The target is the HTH TFE/IIEalpha-type domain of transcription factor E from Pyrobaculum aerophilum.

Target sequence: MKDVYLYIVEKSVAWEFDSPEYGRLARKVAEMLYERKEDLTDDRIAILLNISTAETRRILQYLMRLNLVGVKKRTTEDYRIEYTWYVDDEIIK

Starting nanobody binder, numbered sequentially along the chain: QVQLVESGGGLVQAGGSLRLSCTASGRTFSRRFYAWFRQAPGKEREFLATVDPYSGSAYYMDSVKGRFTISRDKGKNTVYLQMDSLKPEDTAVYYCTAIGVGPGLTFYWGQGTQVTVSS

Backbone model:
């Protein structure tokens, strides 16, 4: 299931953005979220993949519209709202 | 909403070839991936290959790469799996699936076709 999910992410993004490079980046984003089993902010994802936050947000927003990634909202100790992104078995099942 | 019928399974000697067919009926989806899976007795269902609805490119798992070829006849809504250099380890029920994208992934499964490879 993981392999077919990652392939679909790659090809769907590549087609939507008319960019094979964005497709490959989207696959890496999804794979990282799947394999790390932890929720990450877009800034953290961007750092770990050495890409811009703008690229990361564009990918995550598109995948969220397809329900191919999940997002959680939390309030930090200093009362700021933070969004974290994830992939779990319910998304790819 | 989508129905899939596999055919072409059977008994074949090791080293032989078979061609499986999968005909889809029902509504066409704009982002429909077709894939082949198999399930051997006592094992989990295994993904084998898929074809990209946008470019028609194919992707293969290492276990079948170079031996299996997935293809699509868009005029007949039919997907094929050409299986060459068959091994006894390829003995399984083979499933065709159509995969709808958005919202989430929706898998439509065929009933399966038996492939038996004798040594």
């Amino acid at each position: 299931m993981k392999d077919v999910y990652l392939y679909i992410v790659e090809k769907s993004v590549a087609w939507e953005f008319d960019s094979p490079e964005y497709g490959r980046l989207a696959r890496k984003v999804a794979e990282m979220l799947y394999e790390r089993k932890e929720d990450l902010t877009d800034d953290r994802i961007a750092i770990l993949l050495n890409i811009s936050t703008a690229e990361t947000r564009r990918i995550l927003q598109y995948l969220m519209r397809l329900n191919l990634v999940g997002v959680k909202k939390r309030t930090t100790e200093d009362y700021r709202i933070e969004y974290t992104w994830y992939v779990d078995d319910e998304i790819i099942k | 909403q989508v129905q899939l019928v596999e055919s072409g399974g059977g008994l074949v000697q090791a080293g032989g070839s078979l061609r499986l067919s999968c005909t889809a009926s029902g509504r066409t989806f704009s982002r429909r991936f077709y894939a082949w899976f198999r399930q051997a007795p006592g094992k989990e269902r295994e993904f084998l290959a898929t074809v990209d609805p946008y470019s028609g490119s194919a992707y293969y798992m290492d276990s079948v790469k170079g031996r299996f070829t997935i293809s699509r006849d868009k005029g007949k809504n039919t997907v094929y799996l050409q299986m060459d250099s068959l091994k006894p380890e390829d003995t399984a029920v083979y499933y065709c699936t159509a995969i709808g994208v958005g919202p989430g992934l929706t898998f439509y499964w065929g009933q399966g076709t038996q492939v038996t490879v004798s040594s």

Every structure and binding outcome here is a computational prediction, not a measurement.

## Variant 1

Q: Take p.Phe33Met + p.Tyr59His in the binder: good idea or bad idea for binding?

A: Bad idea; predicted binding drops sharply. In the parent sequence, Phe33 of CDR1 rests against the target's helical residues Tyr7, Ile8 and Lys11, while Tyr59 of CDR2 leans on Tyr7. The variant cannot be docked reliably. Losing the central phenyl ring is a plausible cause, but both edits arrive together.

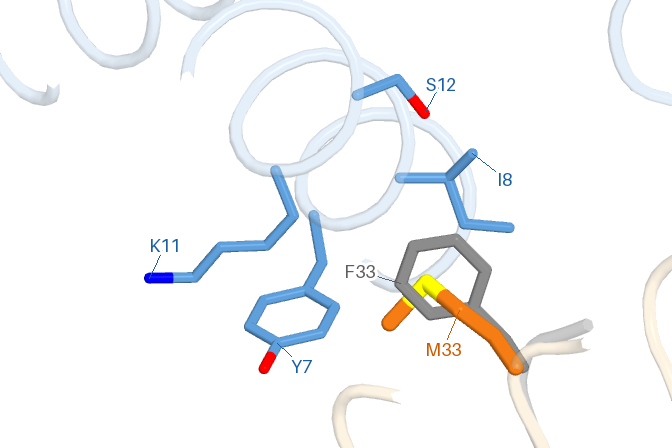
The p.Phe33Met edit, overlaid on the earlier pose near target Tyr7, Ile8 and Lys11, with the old side chain gray, the new one orange and target residues blue. The close-ups each come from a single predicted structure, whose polar contacts are dashed; a bond that most other predictions lack is treated as absent in the text.

## Variant 2

Q: Is p.Ile99Ala + p.Leu105Phe, both in CDR3, likely to strengthen binding?

A: No, it is predicted to weaken it. Ile99 covers target Ile8, which the short alanine hardly reaches. Leu105 nestles among target Tyr5, Ile8 and Leu68; phenylalanine trades Tyr5 for Asn67. The backbone hydrogen bond from binder Gly104 to target Leu66 also disappears. Despite new contacts elsewhere, the loop appears to fit less well.

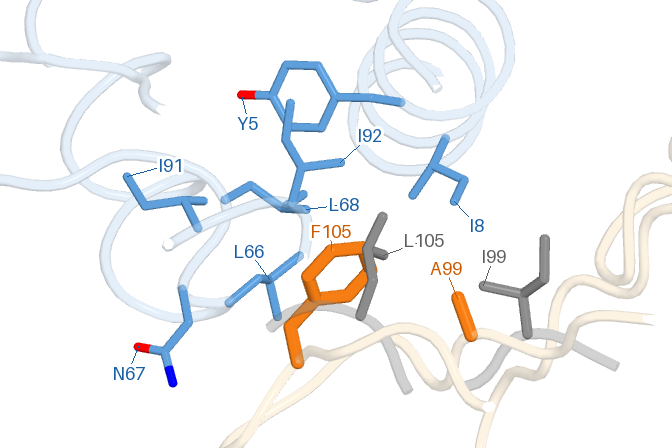
The edits p.Ile99Ala + p.Leu105Phe near target Tyr5, Ile8, Asn67 and Leu68.

## Variant 3

Q: Consider p.Asp52Phe in CDR2. Does it raise, lower or preserve binding?

A: It lowers predicted binding. Asp52 lies against target Tyr7 and Lys11. Phenylalanine leaves Tyr7 for Trp15, and binder Tyr54 loses its contact with Lys11. A small acid probably suits the positively charged lysine better than a bulky ring.

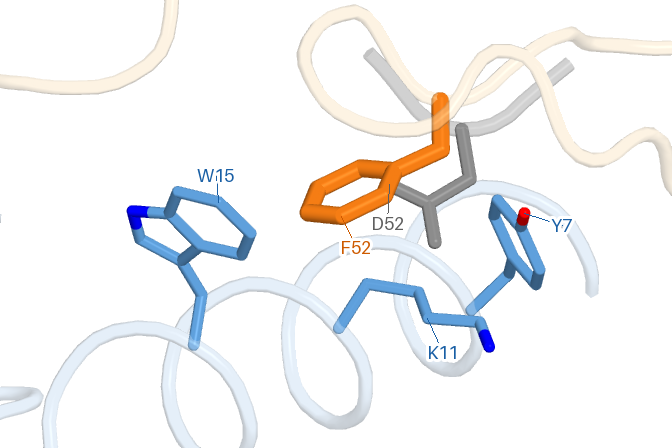
The p.Asp52Phe edit with target Tyr7, Lys11 and Trp15.

## Variant 4

Q: What happens to binding when the binder carries p.Leu105Val?

A: Modelled binding deteriorates. Leucine's contacts with target Tyr5, Ile8 and Leu68 give way to backbone hydrogen bonds with target Ile91 and Lys93. Valine is a carbon shorter and may not reach into the hydrophobic patch, a loss the new bonds apparently cannot repay.

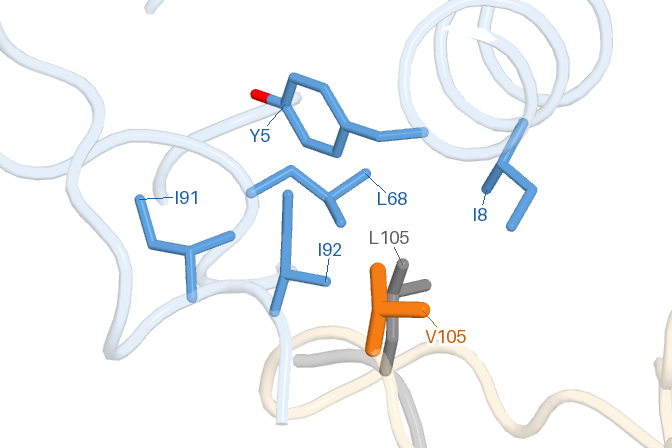
The p.Leu105Val edit near target Tyr5, Ile8, Leu68 and Ile91.

## Variant 5

Q: Is p.Phe33Leu + p.Tyr54Asp deleterious to binding?

A: Yes, severely so in the prediction. The binder gives up both the Phe33 ring on target Tyr7, Ile8 and Lys11 and the CDR2 Tyr54 ring on Lys11 and Trp15. No dependable complex emerges, and either loss could be responsible.

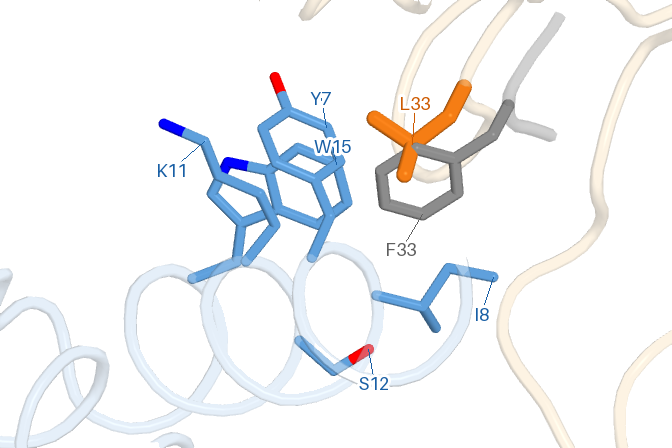
The p.Phe33Leu edit among target Tyr7, Ile8, Lys11 and Trp15.

## Variant 6

Q: How about p.Arg31Gln in CDR1: good idea or bad idea?

A: Neither, really. Predicted binding holds steady. Arg31 only brushes target Trp15, and glutamine makes no lasting contact, so there seems little to lose here. The parent sequence keeps its arginine.

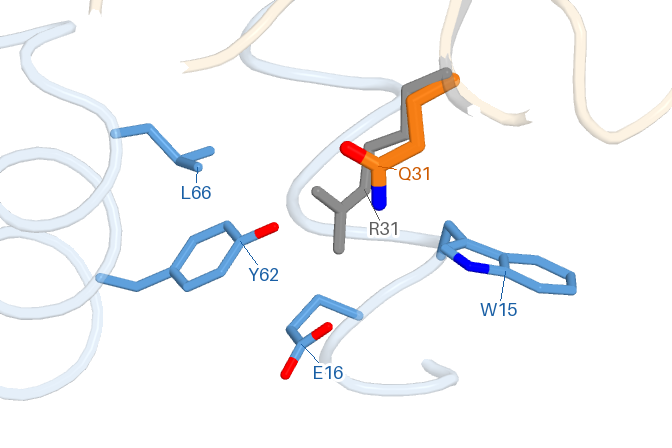
The p.Arg31Gln edit near target Trp15, Glu16, Tyr62 and Leu66.

## Variant 7

Q: Is p.Ile99Met + p.Pro103Asn likely to strengthen binding?

A: No, the prediction is weaker binding. Methionine keeps target Ile8 and adds Val4, while asparagine loosens the contact Pro103 makes with target Asn67. Nearby, binder Val101 moves from target Ile8 to Leu66, and binder Leu105 lets go of target Leu68. This disturbed CDR3 packing may outweigh the gains.

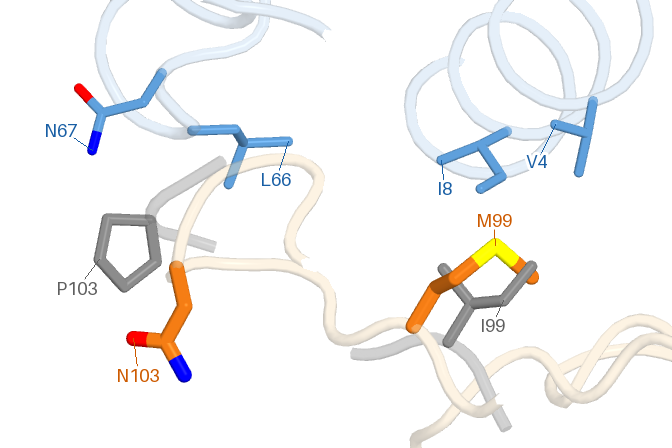
The edits p.Ile99Met + p.Pro103Asn with target Val4, Ile8, Leu66 and Asn67.

## Variant 8

Q: Consider p.Arg32Tyr in CDR1. Does it raise, lower or preserve binding?

A: It raises predicted binding, and this variant becomes the parent sequence. Neither side chain touches the target consistently, so the contacts do not explain the gain. Tyrosine might steady the loop beside binder Phe33, but that is conjecture.

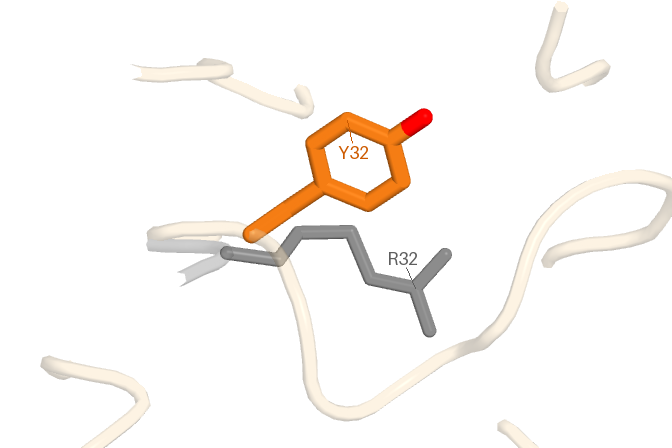
The p.Arg32Tyr edit, with no target residue close enough to draw.

## Variant 9

Q: What happens to binding when the binder carries p.Phe33Trp + p.Gly104Leu?

A: Predicted binding deteriorates greatly. Tryptophan still meets target Tyr7, Ile8 and Lys11, but the binder shifts, and its Asp52 and Tyr54 slip off Lys11. Leucine at 104 lacks glycine's backbone hydrogen bond to target Leu66 and merely grazes Asn67 and Glu90. Extra bulk at either position could be pushing the binder out of place.

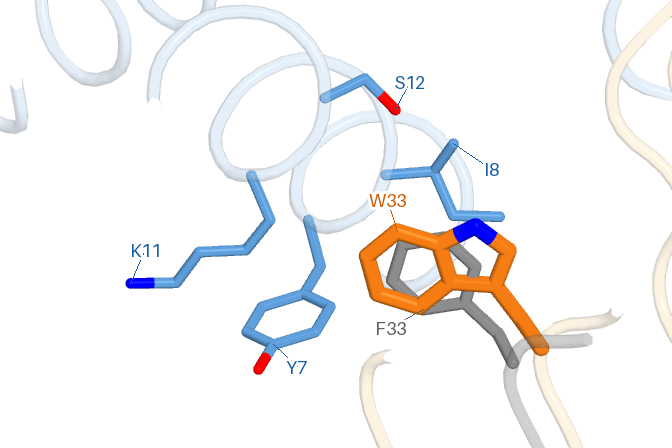
The p.Phe33Trp edit with target Tyr7, Ile8, Lys11 and Ser12.

## Variant 10

Q: Is p.Asp52Pro deleterious to binding?

A: Yes, it is predicted to be. In the current parent sequence, Asp52 hydrogen-bonds to target Tyr7 and touches Lys11. Proline keeps only a faint contact with Tyr7, although binder Tyr54 finds hydrogen bonds to the target backbone at Lys11 and Ser12. Like phenylalanine, proline lacks the carboxylate that seems to suit this spot.

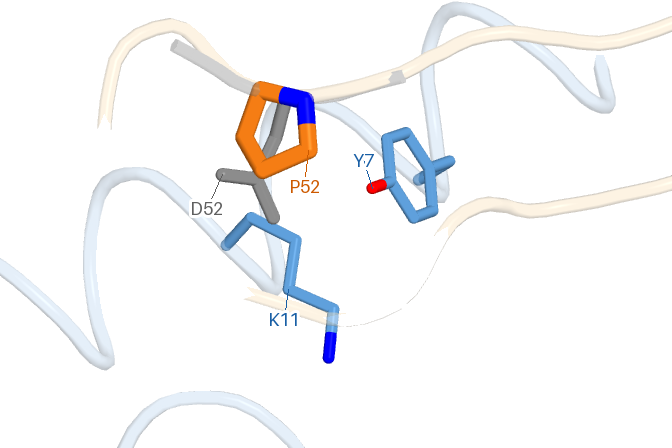
The p.Asp52Pro edit beside target Tyr7 and Lys11.

## Variant 11

Q: Now p.Tyr59His on its own: good idea or bad idea?

A: Neither; modelled binding stays about level, and Tyr59 is retained. Histidine rests on target Tyr7 as tyrosine does, and binder Phe107 picks up target Val4. Either ring seems adequate. That points suspicion at p.Phe33Met in variant 1, although the parent sequence has since changed.

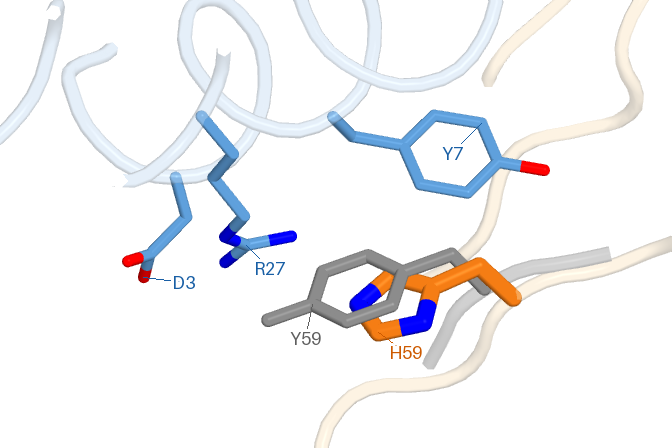
The p.Tyr59His edit near target Asp3, Tyr7 and Arg27.

## Variant 12

Q: Is p.Ile99Gln + p.Leu105Met likely to strengthen binding?

A: No, predicted binding is far weaker. Ile99 and Leu105 both contact target Ile8, and with a polar glutamine and a flexible methionine in their places, the binder finds no convincing position. Branched hydrophobic side chains may fit this patch best, though the edits cannot be judged separately.

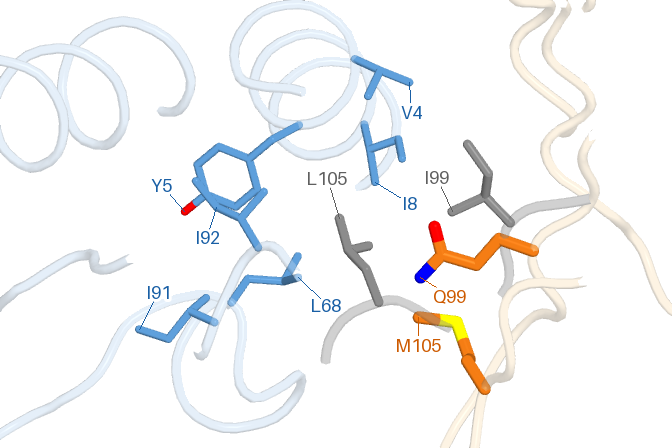
The edits p.Ile99Gln + p.Leu105Met, overlaid on the earlier pose near target Tyr5, Ile8 and Leu68.

## Variant 13

Q: Consider p.Tyr34Met + p.Ser55Asp. Does the pair raise, lower or preserve binding?

A: It raises predicted binding, and both edits join the parent sequence. Position 34 in CDR1 stays clear of the target before and after. In CDR2, Ser55 has no lasting contact, but Asp55 forms a salt bridge with target Lys11. Binder Asp52 also bridges to that lysine, giving up its hydrogen bond to target Tyr7. Charge pairing is an attractive explanation, though Met34 may contribute indirectly.

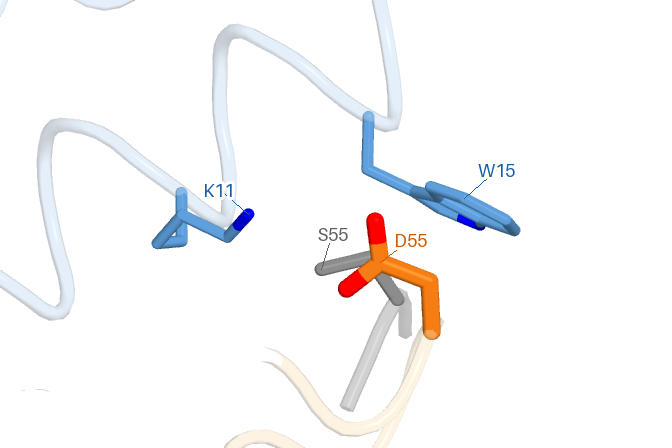
The p.Ser55Asp edit with target Lys11 and Trp15.

## Variant 14

Q: What happens to binding when the binder carries p.Tyr54His + p.Leu105Lys?

A: Computed binding falls steeply. Tyr54 lies against target Lys11, Ser12 and Trp15 and hydrogen-bonds to Ser12; histidine retains only Trp15. Lysine abandons leucine's hydrophobic patch, where its charge would be costly to bury. CDR3 also loses the bond from Gly104 to target Leu66, while its Phe107 reaches target Ile92 and Lys93. Both ends of the interface seem to suffer.

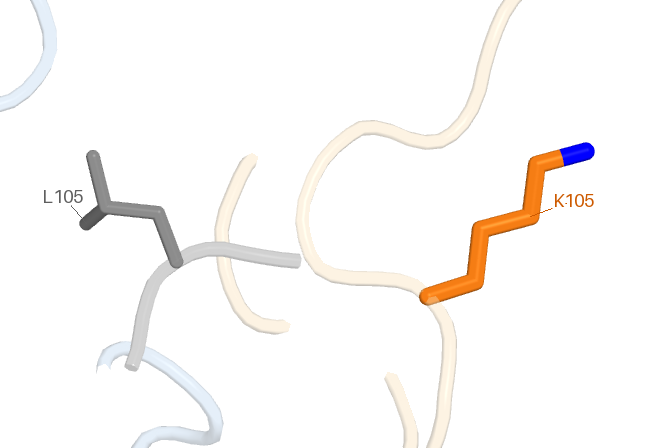
The p.Leu105Lys edit, with the old binder overlaid on the new pose and no target residue close enough to draw.

## Variant 15

Q: Is p.Thr50Tyr + p.Gly102Phe deleterious to binding?

A: Yes, strongly, according to the prediction. In CDR2, tyrosine touches target Tyr7 just as threonine does. In CDR3, phenylalanine presses on target Leu66, which glycine only skims. Binder Leu105 and Phe107 gain target Ile92 and Lys93 respectively, while framework Met61 loses target Asp3. These contacts do not readily explain so large a drop; crowding by the new rings is one possibility.

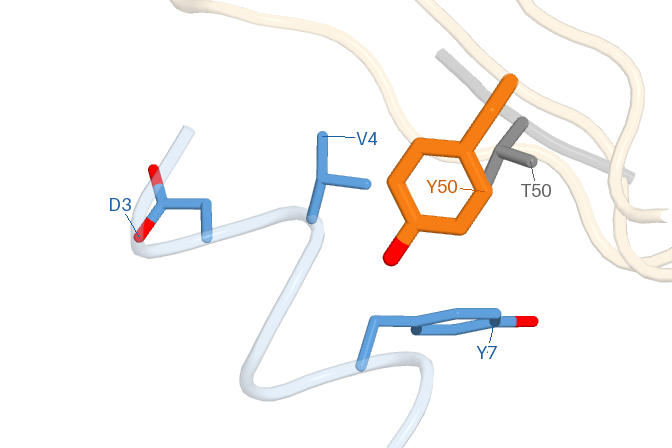
The p.Thr50Tyr edit near target Asp3, Val4 and Tyr7.

## Variant 16

Q: Try p.Tyr54Ser: good idea or bad idea?

A: Bad idea; expected binding drops. Serine still touches target Trp15 but loses Lys11 and Ser12, including the hydrogen bond. New backbone bonds from binder Leu105 to target Ile91 and Lys93 do not appear to compensate. A hydroxyl alone seems insufficient without tyrosine's reach and broad ring.

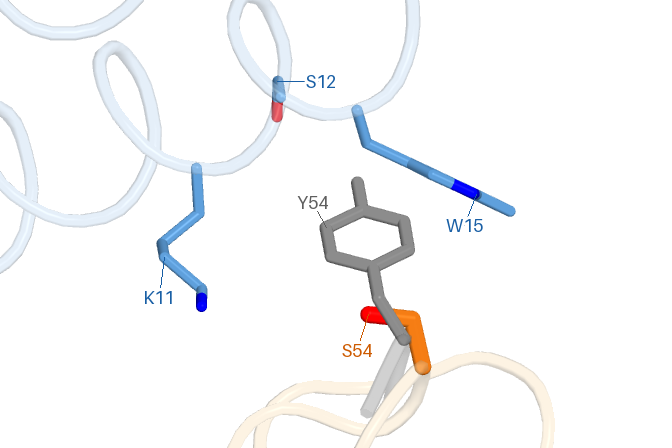
The p.Tyr54Ser edit with target Lys11, Ser12 and Trp15.

## Variant 17

Q: Is p.Thr28Ala + p.Pro103Arg likely to strengthen binding?

A: Yes, predicted binding improves, and the parent sequence takes both edits. Position 28 in CDR1 has no persistent target contact with either residue. Arginine only grazes target Leu66 and Asn67, whereas proline rests on Asn67. Binder Val101, however, gains target Leu66 while keeping Ile8, unlike in variant 7. That fuller packing may help, but neither edit can be credited alone.

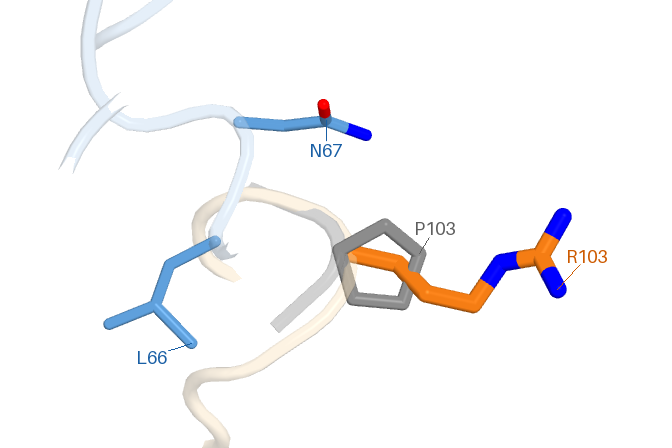
The p.Pro103Arg edit near target Leu66 and Asn67.

## Variant 18

Q: Consider p.Phe33Arg + p.Leu105Phe. Does the pair raise, lower or preserve binding?

A: It lowers predicted binding drastically, and no trustworthy complex forms. Arginine brings positive charge to a site bordered by target Tyr7, Ile8 and the like-charged Lys11. Phenylalanine puts a larger ring where leucine fits among target Tyr5, Ile8 and Leu68. Either could disrupt the hydrophobic center.

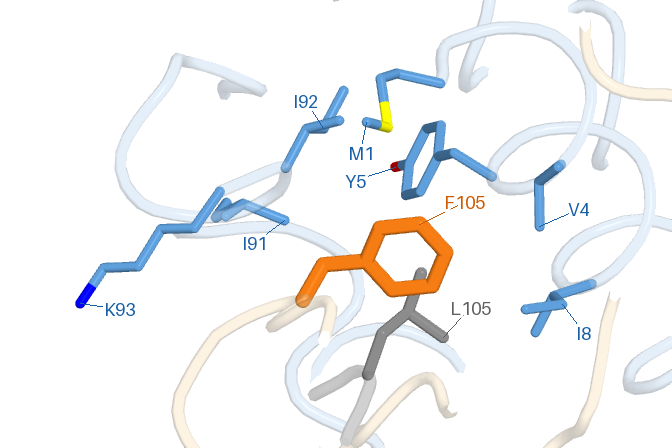
The p.Leu105Phe edit near target Tyr5, Ile8, Ile91 and Ile92.

## The resulting design

The best design is variant 17, which carries p.Thr28Ala + p.Arg32Tyr + p.Tyr34Met + p.Ser55Asp + p.Pro103Arg. It is predicted to bind far better than the starting nanobody, with a confidently modelled interface.

Final sequence: QVQLVESGGGLVQAGGSLRLSCTASGRAFSRYFMAWFRQAPGKEREFLATVDPYDGSAYYMDSVKGRFTISRDKGKNTVYLQMDSLKPEDTAVYYCTAIGVGRGLTFYWGQGTQVTVSS

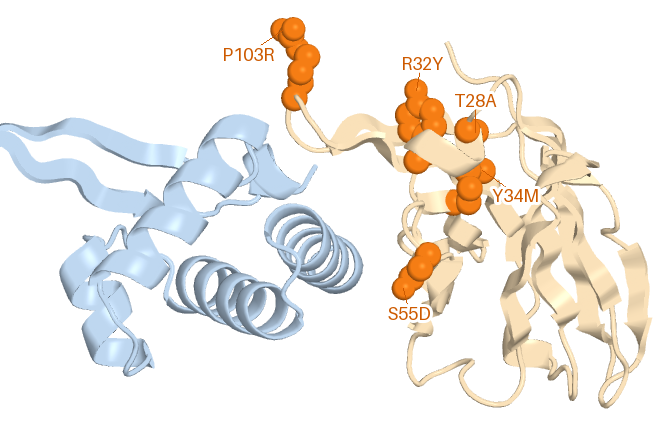
The whole final complex, with the target pale blue, the binder pale orange and side chains that differ from the start as orange spheres.

## What this target wants

The predictions favor hydrophobic cover for the target's first helix, particularly Ile8, supplied by binder Phe33, Ile99, Val101 and Leu105. Leucine at 105 also reaches target Tyr5 and Leu68, and shortening it to valine is enough to lower predicted binding. Every variant altering Phe33 or Ile99 fares worse too, though always alongside another edit.

Around target Lys11, the predictions favor aspartates at binder positions 52 and 55, with Tyr54 spanning target Lys11, Ser12 and Trp15. Target Tyr7 is met by binder Thr50 and a ring at 59, where tyrosine and histidine both serve. Binder Gly104 supplies a backbone hydrogen bond to target Leu66, while binder Phe37, Phe47, Met61 and Phe107 cover the target's N-terminal end.

The modelling argues against nonpolar replacements for binder Asp52 and smaller residues at 54. On the evidence of paired edits, it also discourages charged or polar residues at 33, 99 and 105, and added bulk at 50, 102 and 104. The predicted gains all come from keeping the central contacts intact and editing around them.